The target is a DUF5753 domain-containing protein from Actinomycetes.

Target sequence: MTREELSRSTGSSHEWQGSRSLRHAGLESKQNELAELERSSTEFRYLLPSMVTGLLATPEYVRASLAGTPGDQSKAVAKKLERQAVLHDTSKQFTFILTEQAVRWPYLPPASMAAQTDKLTSVSRLPSVRLGVIPLRGHMPVAPLNTFTVYDTRMATVETRSGVMVLRDQHDVAACLAEFATYEGYALFGEEARRQLGAWGQQFHS

Starting minibinder: MLSKYALIFGNLILEPVDDNRFRVITEEEEKIRTLDEVNEILKERGIPFELKLKFSDDEITITVDEISGEKFKLRK

Here is the predicted structure of the unmutated complex.
């Protein structure tokens, strides 16, 4: 796996690449099938327990998330930023749930983390975006272990340190949807979420 | 067609076939390989872990990272 392949597989919500330039019996077909499932999906659910995903990230945050990859990452950064345009597609609906850890982990210097937090607030106002945050308070008898994304009711992807598990079995996708609904119950949305983001952002300014 | 389960590492796709074998799909080929061969491919590609399999009546558990304990459960 090349450095770019690892970077794509570790970034949540990354588009699946069609392999039009590759002449392989199986790889191009599988990549195209994944890309088509993503393109044709209209409802996206992201559980983000540890970091901000590329769809929500500032350029500085994207660069930091790619810093462990050798070489010039300018094209990969630009491609991740270009994908953010999908959040303006009114035919699609995105639900993102971020834990307090995902928002507050200091990947960047304080001013840049504050800017990242401000971007989450701004993105939360987009008509295609429903953004929830889970603060560390009260009693929560479940622990979100992995970043996962559910595409409509047809597919889920689960991120690991080194790769992505793709789940298409109906029972496994339904389990992901049920788990996501559980975290929705603990999350703040709307103005409550934006107030919480504002408070966390102020902590970076201090 | 993608199977019910796949592990994806960029342009390397692994689809479980049975208790010891994966369909391995790359830029150059699609071939059925054993777990040991898959782990050699991961090593050659610089992927810093080793897959391990455990089997039960209804599930295959794939351990992806020994230190973190990351695991996937697949229905048989």
């Amino acid at each position: 796996m090349t450095r770019e392949e690892l970077s794509r597989s570790t970034g949540s919500s990354h588009e699946w690449q069609g392999s039009r330039s590759l002449r392989h019996a199986g790889l191009e077909s599988k990549q195209n099938e994944l890309a088509e499932l993503e393109r044709s999906s209209t409802e996206f659910r992201y559980l983000l327990p540890s970091m901000v995903t590329g769809l929500l990230a500032t350029p500085e945050y994207v660069r930091a998330s790619l810093a462990g990859t050798p070489g010039d990452q300018s094209k990969a950064v630009a491609k991740k930023l270009e994908r953010q345009a999908v959040l303006h597609d009114t035919s699609k609906q995105f639900t993102f749930i971020l834990t307090e850890q995902a928002v507050r982990w200091p990947y960047l210097p304080p001013a840049s983390m504050a800017a990242q937090t401000d971007k989450l607030t701004s993105v939360s106002r987009l008509p295609s975006v429903r953004l929830g945050v889970i603060p560390l308070r009260g009693h929560m008898p479940v622990a979100p272990l992995n970043t996962f994304t559910v595409y409509d009711t047809r597919m889920a992807t689960v991120e690991t340190r080194s790769g992505v598990m793709v789940l298409r079995d109906q029972h496994d996708v339904a389990a992901c949807l049920a788990e996501f609904a559980t975290y929705e119950g603990y999350a703040l949305f709307g103005e409550e979420a934006r107030r919480q983001l504002g408070a966390w952002g102020q902590q970076f300014h201090s | 067609m993608l199977s019910k389960y796949a592990l994806i590492f960029g342009n390397l796709i692994l689809e479980p076939v049975d208790d010891n074998r994966f369909r391995v799909i790359t830029e150059e080929e699609e071939k059925i390989r054993t777990l040991d061969e898959v782990n050699e491919i991961l090593k050659e590609r610089g992927i810093p872990f080793e897959l391990k399999l455990k089997f039960s009546d209804d599930e295959i558990t794939i351990t992806v990272d020994e230190i973190s304990g990351e695991k996937f459960k697949l229905r048989k």

All structures here are computed, as is every verdict on binding; nothing was measured.

What happens with the binder swaps Glu30Asp and Phe49Tyr? Glu30 grazes target Gly26, while Phe49, in a loop, rests against target Ser162.

Result: The variant is predicted to be neutral, and the starting design remains the parent sequence. Tyr49 hydrogen bonds to target Thr160, Arg161 and Ser162, but binder Tyr5 loses its contacts, perhaps cancelling any benefit.

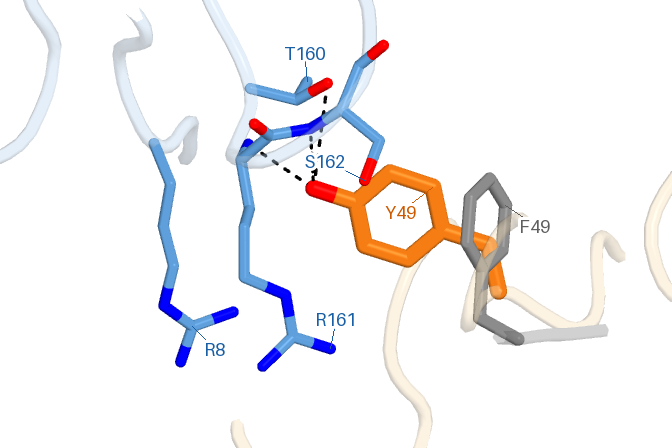
Phe49Tyr, with the old side chain gray, the new one orange, and target residues including Thr160, Arg161 and Ser162 blue. Dashes in these pictures mark polar contacts in a single prediction; the text goes by what most predictions agree on, which may be fewer bonds.

What about Glu30Arg with Arg75Leu? The first reverses a charge beside target Gly26; the second replaces a last-strand residue lying against target His171.

Result: Predicted affinity decreases. The binder cannot be placed reliably, so contacts offer no explanation.

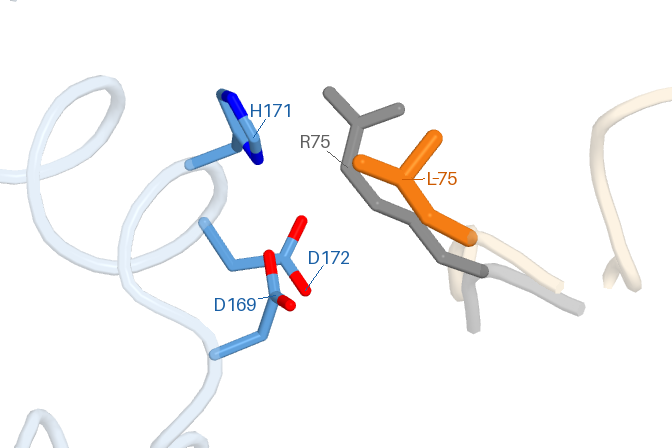
Arg75Leu beside target Asp169, His171 and Asp172.

How do Gly10Asp and Glu30Lys fare? The loop glycine brushes target Gln31, as the glutamate does target Gly26.

Result: This pair is predicted to be deleterious, with no dependable binding arrangement. Both variants with a positive residue 30 have lost ground, although neither isolates that charge.

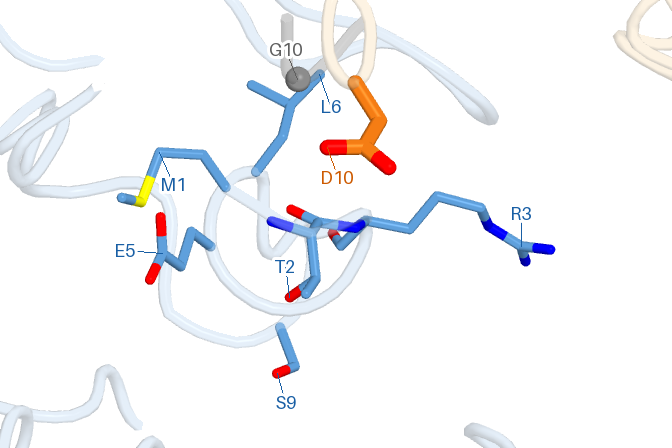
Gly10Asp with target Arg3, Glu5 and Leu6.

Suppose we combine Tyr5Arg, Glu27Arg and Glu28Ile? First-strand Tyr5 touches target Leu167 and Asp169 and hydrogen bonds to Asp172. In a binder loop, Glu27 meets target Leu22 and Leu27, and Glu28 skims target His24.

Result: The predicted loss is large, and the binder's placement is uncertain. The sharp shift toward positive charge may contribute.

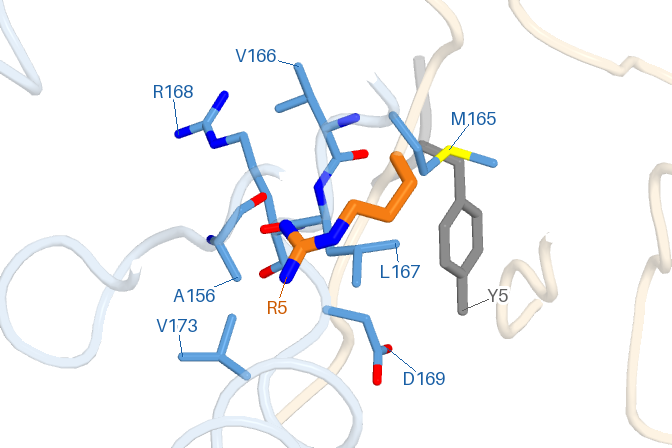
Tyr5Arg, overlaid on the earlier pose, near target Leu167, Arg168 and Asp169.

What would Ser3Asp, Leu7Ile and Glu27Trp do? Ser3 lightly contacts target Lys30 and Arg168, Leu7 lies on target Met165, and Glu27 meets target Leu22 and Leu27.

Result: They are expected to reduce affinity. Without a trustworthy model of the complex, the cause stays open.

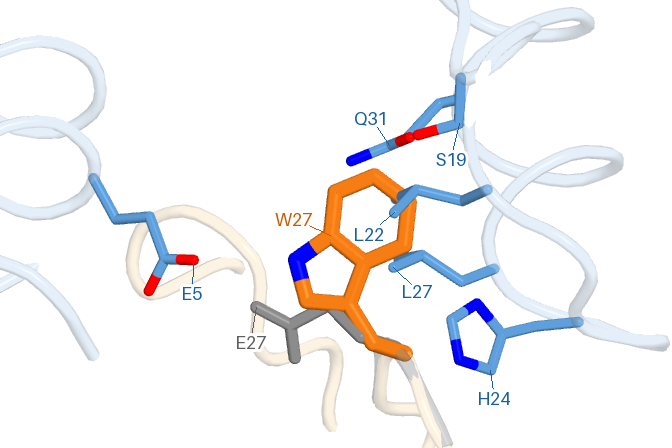
Glu27Trp, overlaid on the earlier pose, near target Leu22, His24 and Leu27.

Do the loop swaps Glu28Gln and Ile47Lys matter? Glu28 just reaches target His24, and Ile47 grazes target Leu6 and Ser162.

Result: Predicted affinity is essentially unchanged, and the parent sequence stays. Gln28 brushes target Ser21 and Lys47 finds no lasting partner, suggesting that little was at stake.

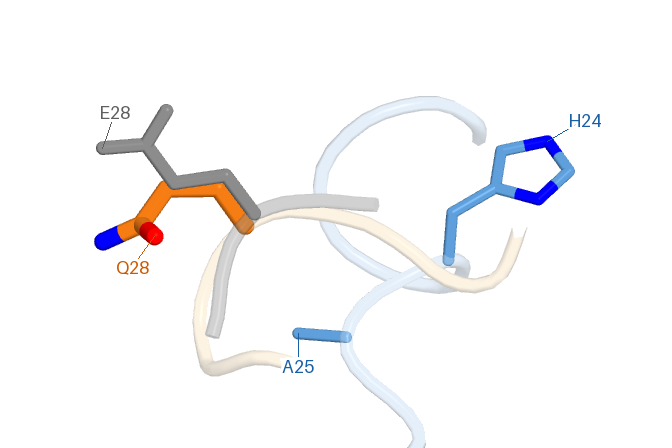
Glu28Gln near target His24 and Ala25.

What if Ile47Trp and Phe49Ala move the aromatic ring along its loop? Phe49 leans on target Ser162, which Ile47 hardly reaches.

Result: The pair is predicted to be beneficial and enters the parent sequence. Trp47 now lies against target Ser162, while Ala49 only grazes it. Redistributing bulk may suit this target loop, though neither swap is tested alone.

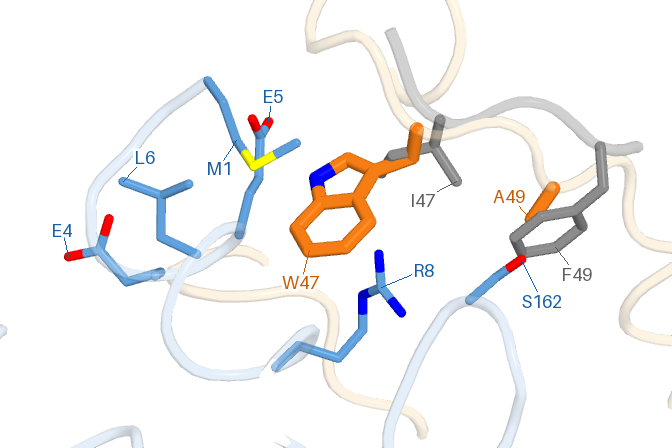
Ile47Trp and Phe49Ala with target Leu6 and Ser162.

How about Glu29Gly with Arg75Asn? Glu29 makes glancing contact with target His24, and Arg75 rests on target His171.

Result: Predicted affinity increases, and both swaps are kept. Gly29 has no stable contact, but Asn75 hydrogen bonds to target Asp172 through backbone and side chain, and binder Leu74 gains target Leu167. The short amide may help seat this strand.

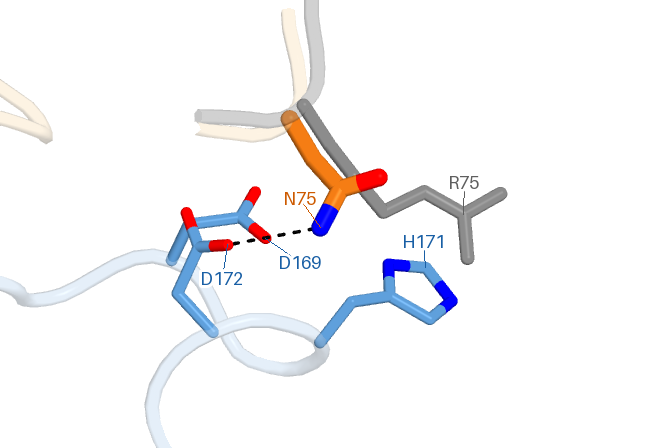
Arg75Asn beside target Asp169, His171 and Asp172.

Where do Met1Ser, Lys31Glu and Asn75Arg take us? Met1 makes a backbone hydrogen bond to target Lys30, Lys31 has no regular partner, and Asn75 bonds to target Asp172.

Result: They are predicted to destabilize the complex and are dropped. Ser1 keeps the backbone bond, Glu31 stays unengaged, and Arg75 trades target Asp172 for His171. Losing the aspartate bonds or the methionine side chain could be responsible.

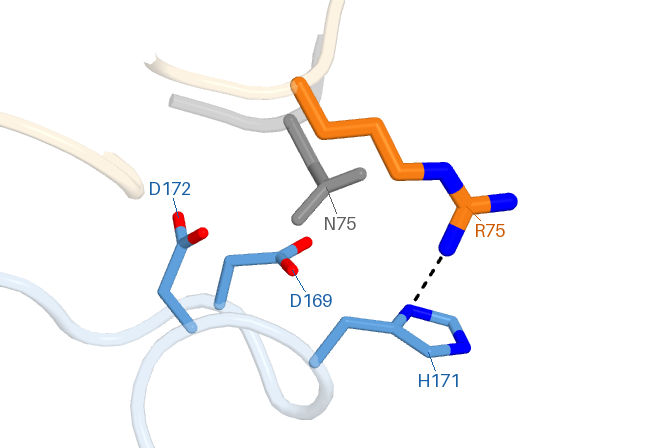
Asn75Arg beside target Asp169, His171 and Asp172.

What follows from the strand swaps Ile25Val and Ile62Asn? Ile25 sits against Leu27 and Lys30 of a target helix, and Ile62 against target Met165.

Result: A large predicted loss follows, and the binder shifts. Val25 retains both partners, whereas Asn62 leaves the target. A polar amide in a hydrophobic position may disturb the binder's own packing.

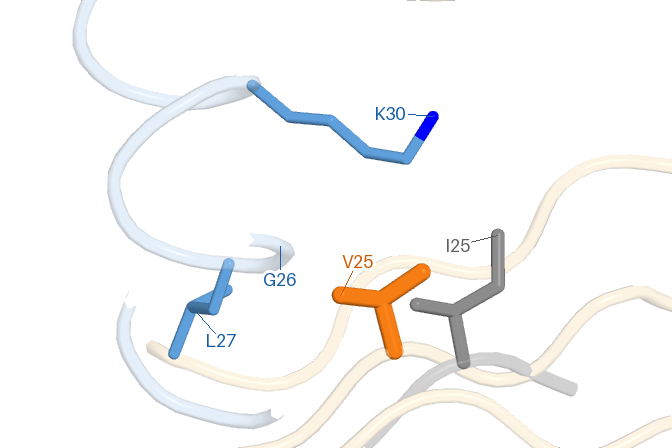
Ile25Val with target Gly26, Leu27 and Lys30.

And Trp47Thr with Ile62Leu? The outgoing residues contact target Ser162 and Met165, respectively.

Result: This variant is predicted to be neutral and is not adopted. Leu62 preserves the methionine contact, while Thr47 only skims the serine. A large ring at position 47 therefore seems dispensable.

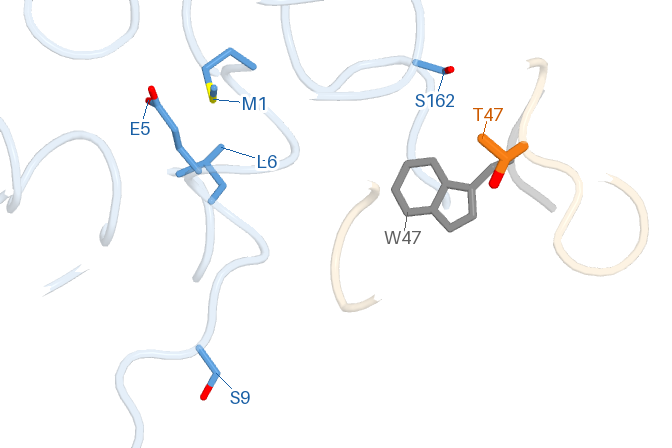
Trp47Thr with target Leu6, Ser9 and Ser162.

What should we expect from Lys31Glu, in a strand, and Ile67Lys, in a loop? Neither original residue touches the target consistently.

Result: There is a predicted gain, and both join the parent sequence. Neither new residue engages the target, and binder Ile62 even loses target Met165, so contacts do not explain the improvement.

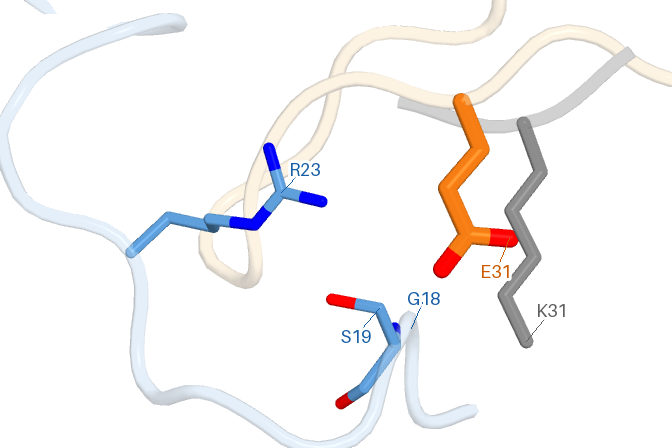
Lys31Glu with target Gly18, Ser19 and Arg23.

How does the complex respond to Ile32Val, Trp47Ile and Asn75Arg? Ile32 has no persistent target contact, Trp47 meets target Ser162, and Asn75 touches target His171 and bonds to Asp172.

Result: The swaps are predicted to stabilize the complex, and all are carried forward. Val32 stays off the target, and Ile47 grazes target Ser162. Arg75 touches target His171 and this time retains the backbone bond to Asp172. Binder Tyr5 loses its contacts, but Lys4 adds a backbone hydrogen bond with target Asp169, possibly helping by extending the strand pairing.

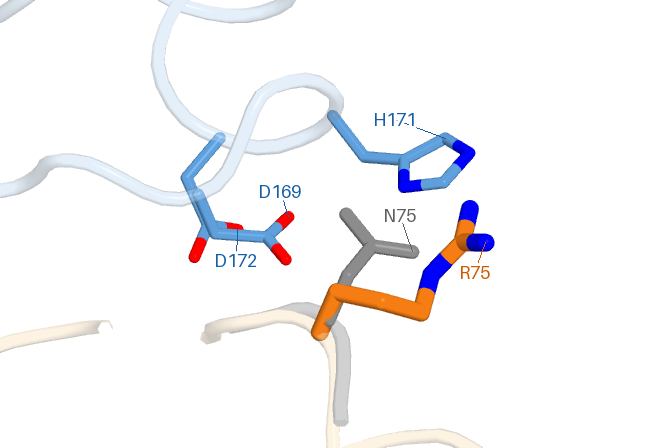
Asn75Arg with target Asp169, His171 and Asp172.

What do Asp65Ser and Leu74His bring? Asp65 forms a salt bridge with target Arg161, and last-strand Leu74 nestles against target Met165, Leu167 and Asp172.

Result: Predicted affinity decreases sharply. The binder moves, and neither replacement holds a contact. Removing a charge pair and a hydrophobic anchor together is the likely cause.

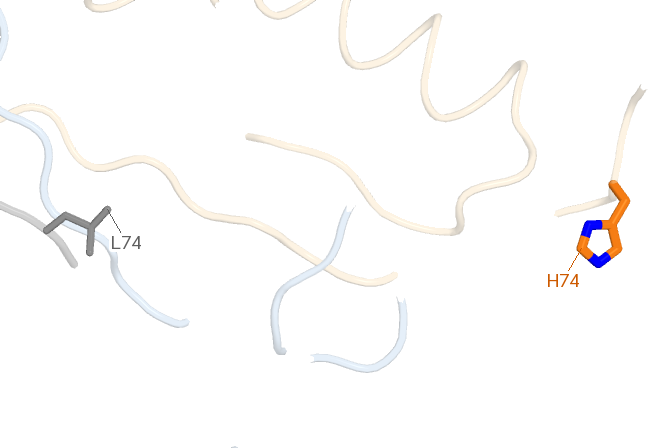
Leu74His, with the old binder overlaid on the new pose and no target residue near enough to draw.

Would the loop swaps Asn11His and Ala49Glu change things? Asn11 hydrogen bonds to target Gln31, while Ala49 scarcely meets target Ser162.

Result: They are predicted to be strongly deleterious. His11 gives up that bond and rests on target Leu27. Glu49 hydrogen bonds to target Ser162, but binder Pro48 loses its packing there, and Lys4 its backbone bond with target Asp169. The new contacts may displace more useful ones.

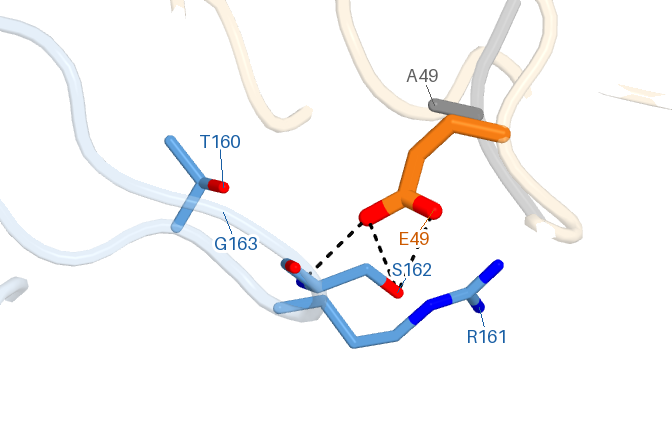
Ala49Glu beside target Thr160, Arg161, Ser162 and Gly163.

What of Phe9Leu with Arg75Trp? First-strand Phe9 covers target Ser162 and Gly163; Arg75 contacts target His171 and Asp172.

Result: The pair is expected to reduce affinity greatly. Trp75 keeps its predecessor's contacts and adds target Asp169, but Leu9 misses target Gly163. Binder Asn11 and Leu74 lose target Gln31 and Met165, respectively. A flat ring may cover the glycine better, or tryptophan may unsettle the last strand.

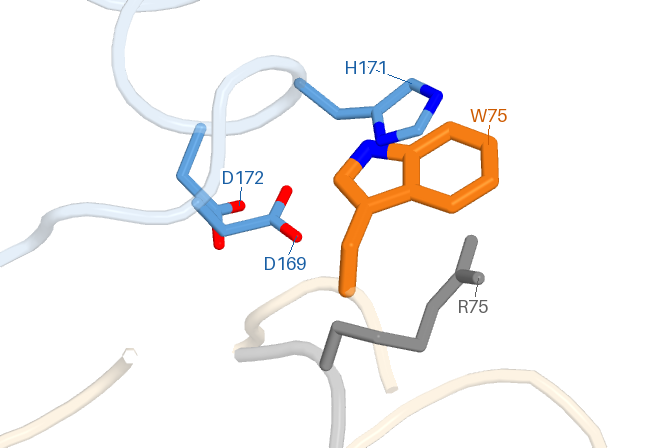
Arg75Trp beside target Asp169, His171 and Asp172.

Which way do Ala6Gly and Ala49Phe go? Ala6 pairs its backbone with target Val166, and Ala49 brushes target Ser162.

Result: They are predicted to destabilize the complex markedly. Gly6 keeps the pairing and Phe49 rests on the serine, but binder Glu70 and Phe72 lose target Arg161 and Asn146, respectively. Glycine may loosen the strand, or the ring may crowd the target loop.

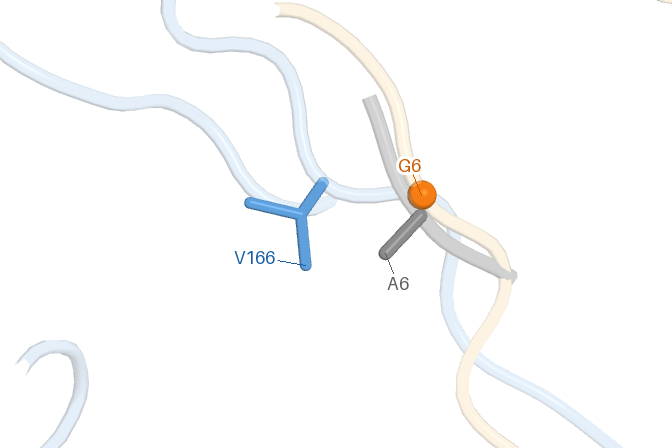
Ala6Gly opposite target Val166.

What comes of Gly29Glu, Pro48Lys and Glu70Leu? Gly29 skims target Arg23, and Pro48 lies on target Ser162, making a backbone bond. Glu70 touches target Thr160 and hydrogen bonds to target Asn146 and the Arg161 backbone.

Result: The variant shows a large predicted loss. Glu29 finds no partner, Lys48 keeps only the backbone bond, and Leu70 only target Thr160. Leucine's inability to make those hydrogen bonds and the loss of proline's rigidity are both plausible causes.

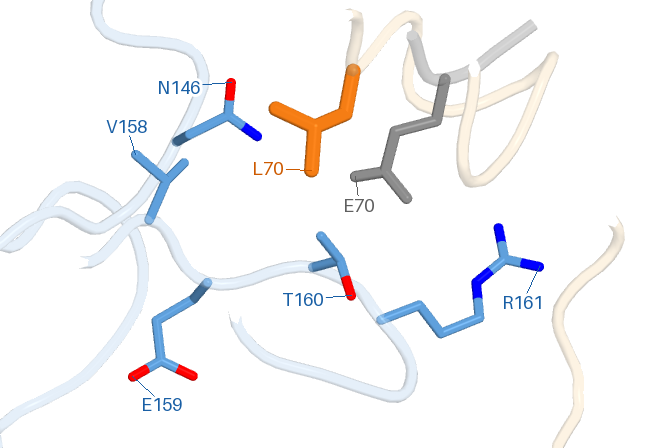
Glu70Leu with target Asn146, Thr160 and Arg161.

The best design carries Glu29Gly, Lys31Glu, Ile32Val, Phe49Ala and Ile67Lys, with positions 47 and 75 back at their starting residues. Its interface is confidently modelled, and its predicted gain over the start is large.

Final sequence: MLSKYALIFGNLILEPVDDNRFRVITEEGEEVRTLDEVNEILKERGIPAELKLKFSDDEITITVDEKSGEKFKLRK

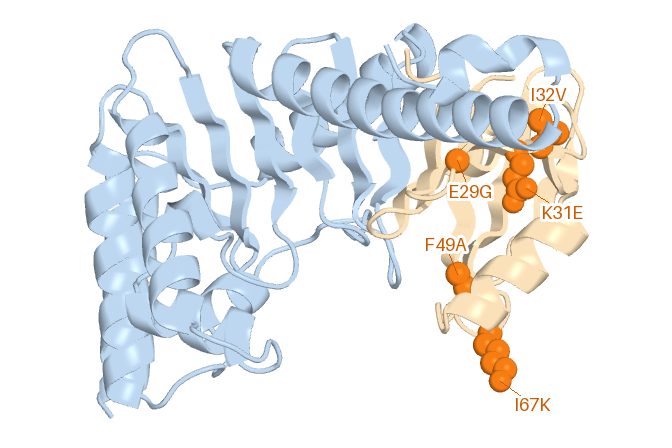
The final complex, with the target pale blue, the binder pale orange and side chains that differ from the start as orange spheres.

So what does this target want? The predictions favor a binder strand whose residues 4, 6 and 8 pair with the target backbone between Val164 and Asp169. Hydrophobic side chains flank it: binder Leu7, Phe72 and Leu74 gather around target Met165, Ile8 meets target Val166, and aromatic Phe9 covers target Ser162 and Gly163. Binder Leu2, Ile13 and Ile25 cover the target helix at Leu27 and Lys30.

Around this core, the favored design pairs binder Lys4, Glu15 and Asp65 with the opposite charges of target Asp169, Lys30 and Arg161. It keeps hydrogen-bonding side chains at binder positions 11 and 70, proline at 48, small alanine at 49, and arginine at 75, where asparagine also serves. Position 47 appears tolerant.

Because the swaps came in groups, individual blame is uncertain. Still, the predictions argue against glycine at binder position 6, polar residues at 62 or 74, a smaller side chain at 9, renewed bulk at 49, and removal of the acids at 65 and 70.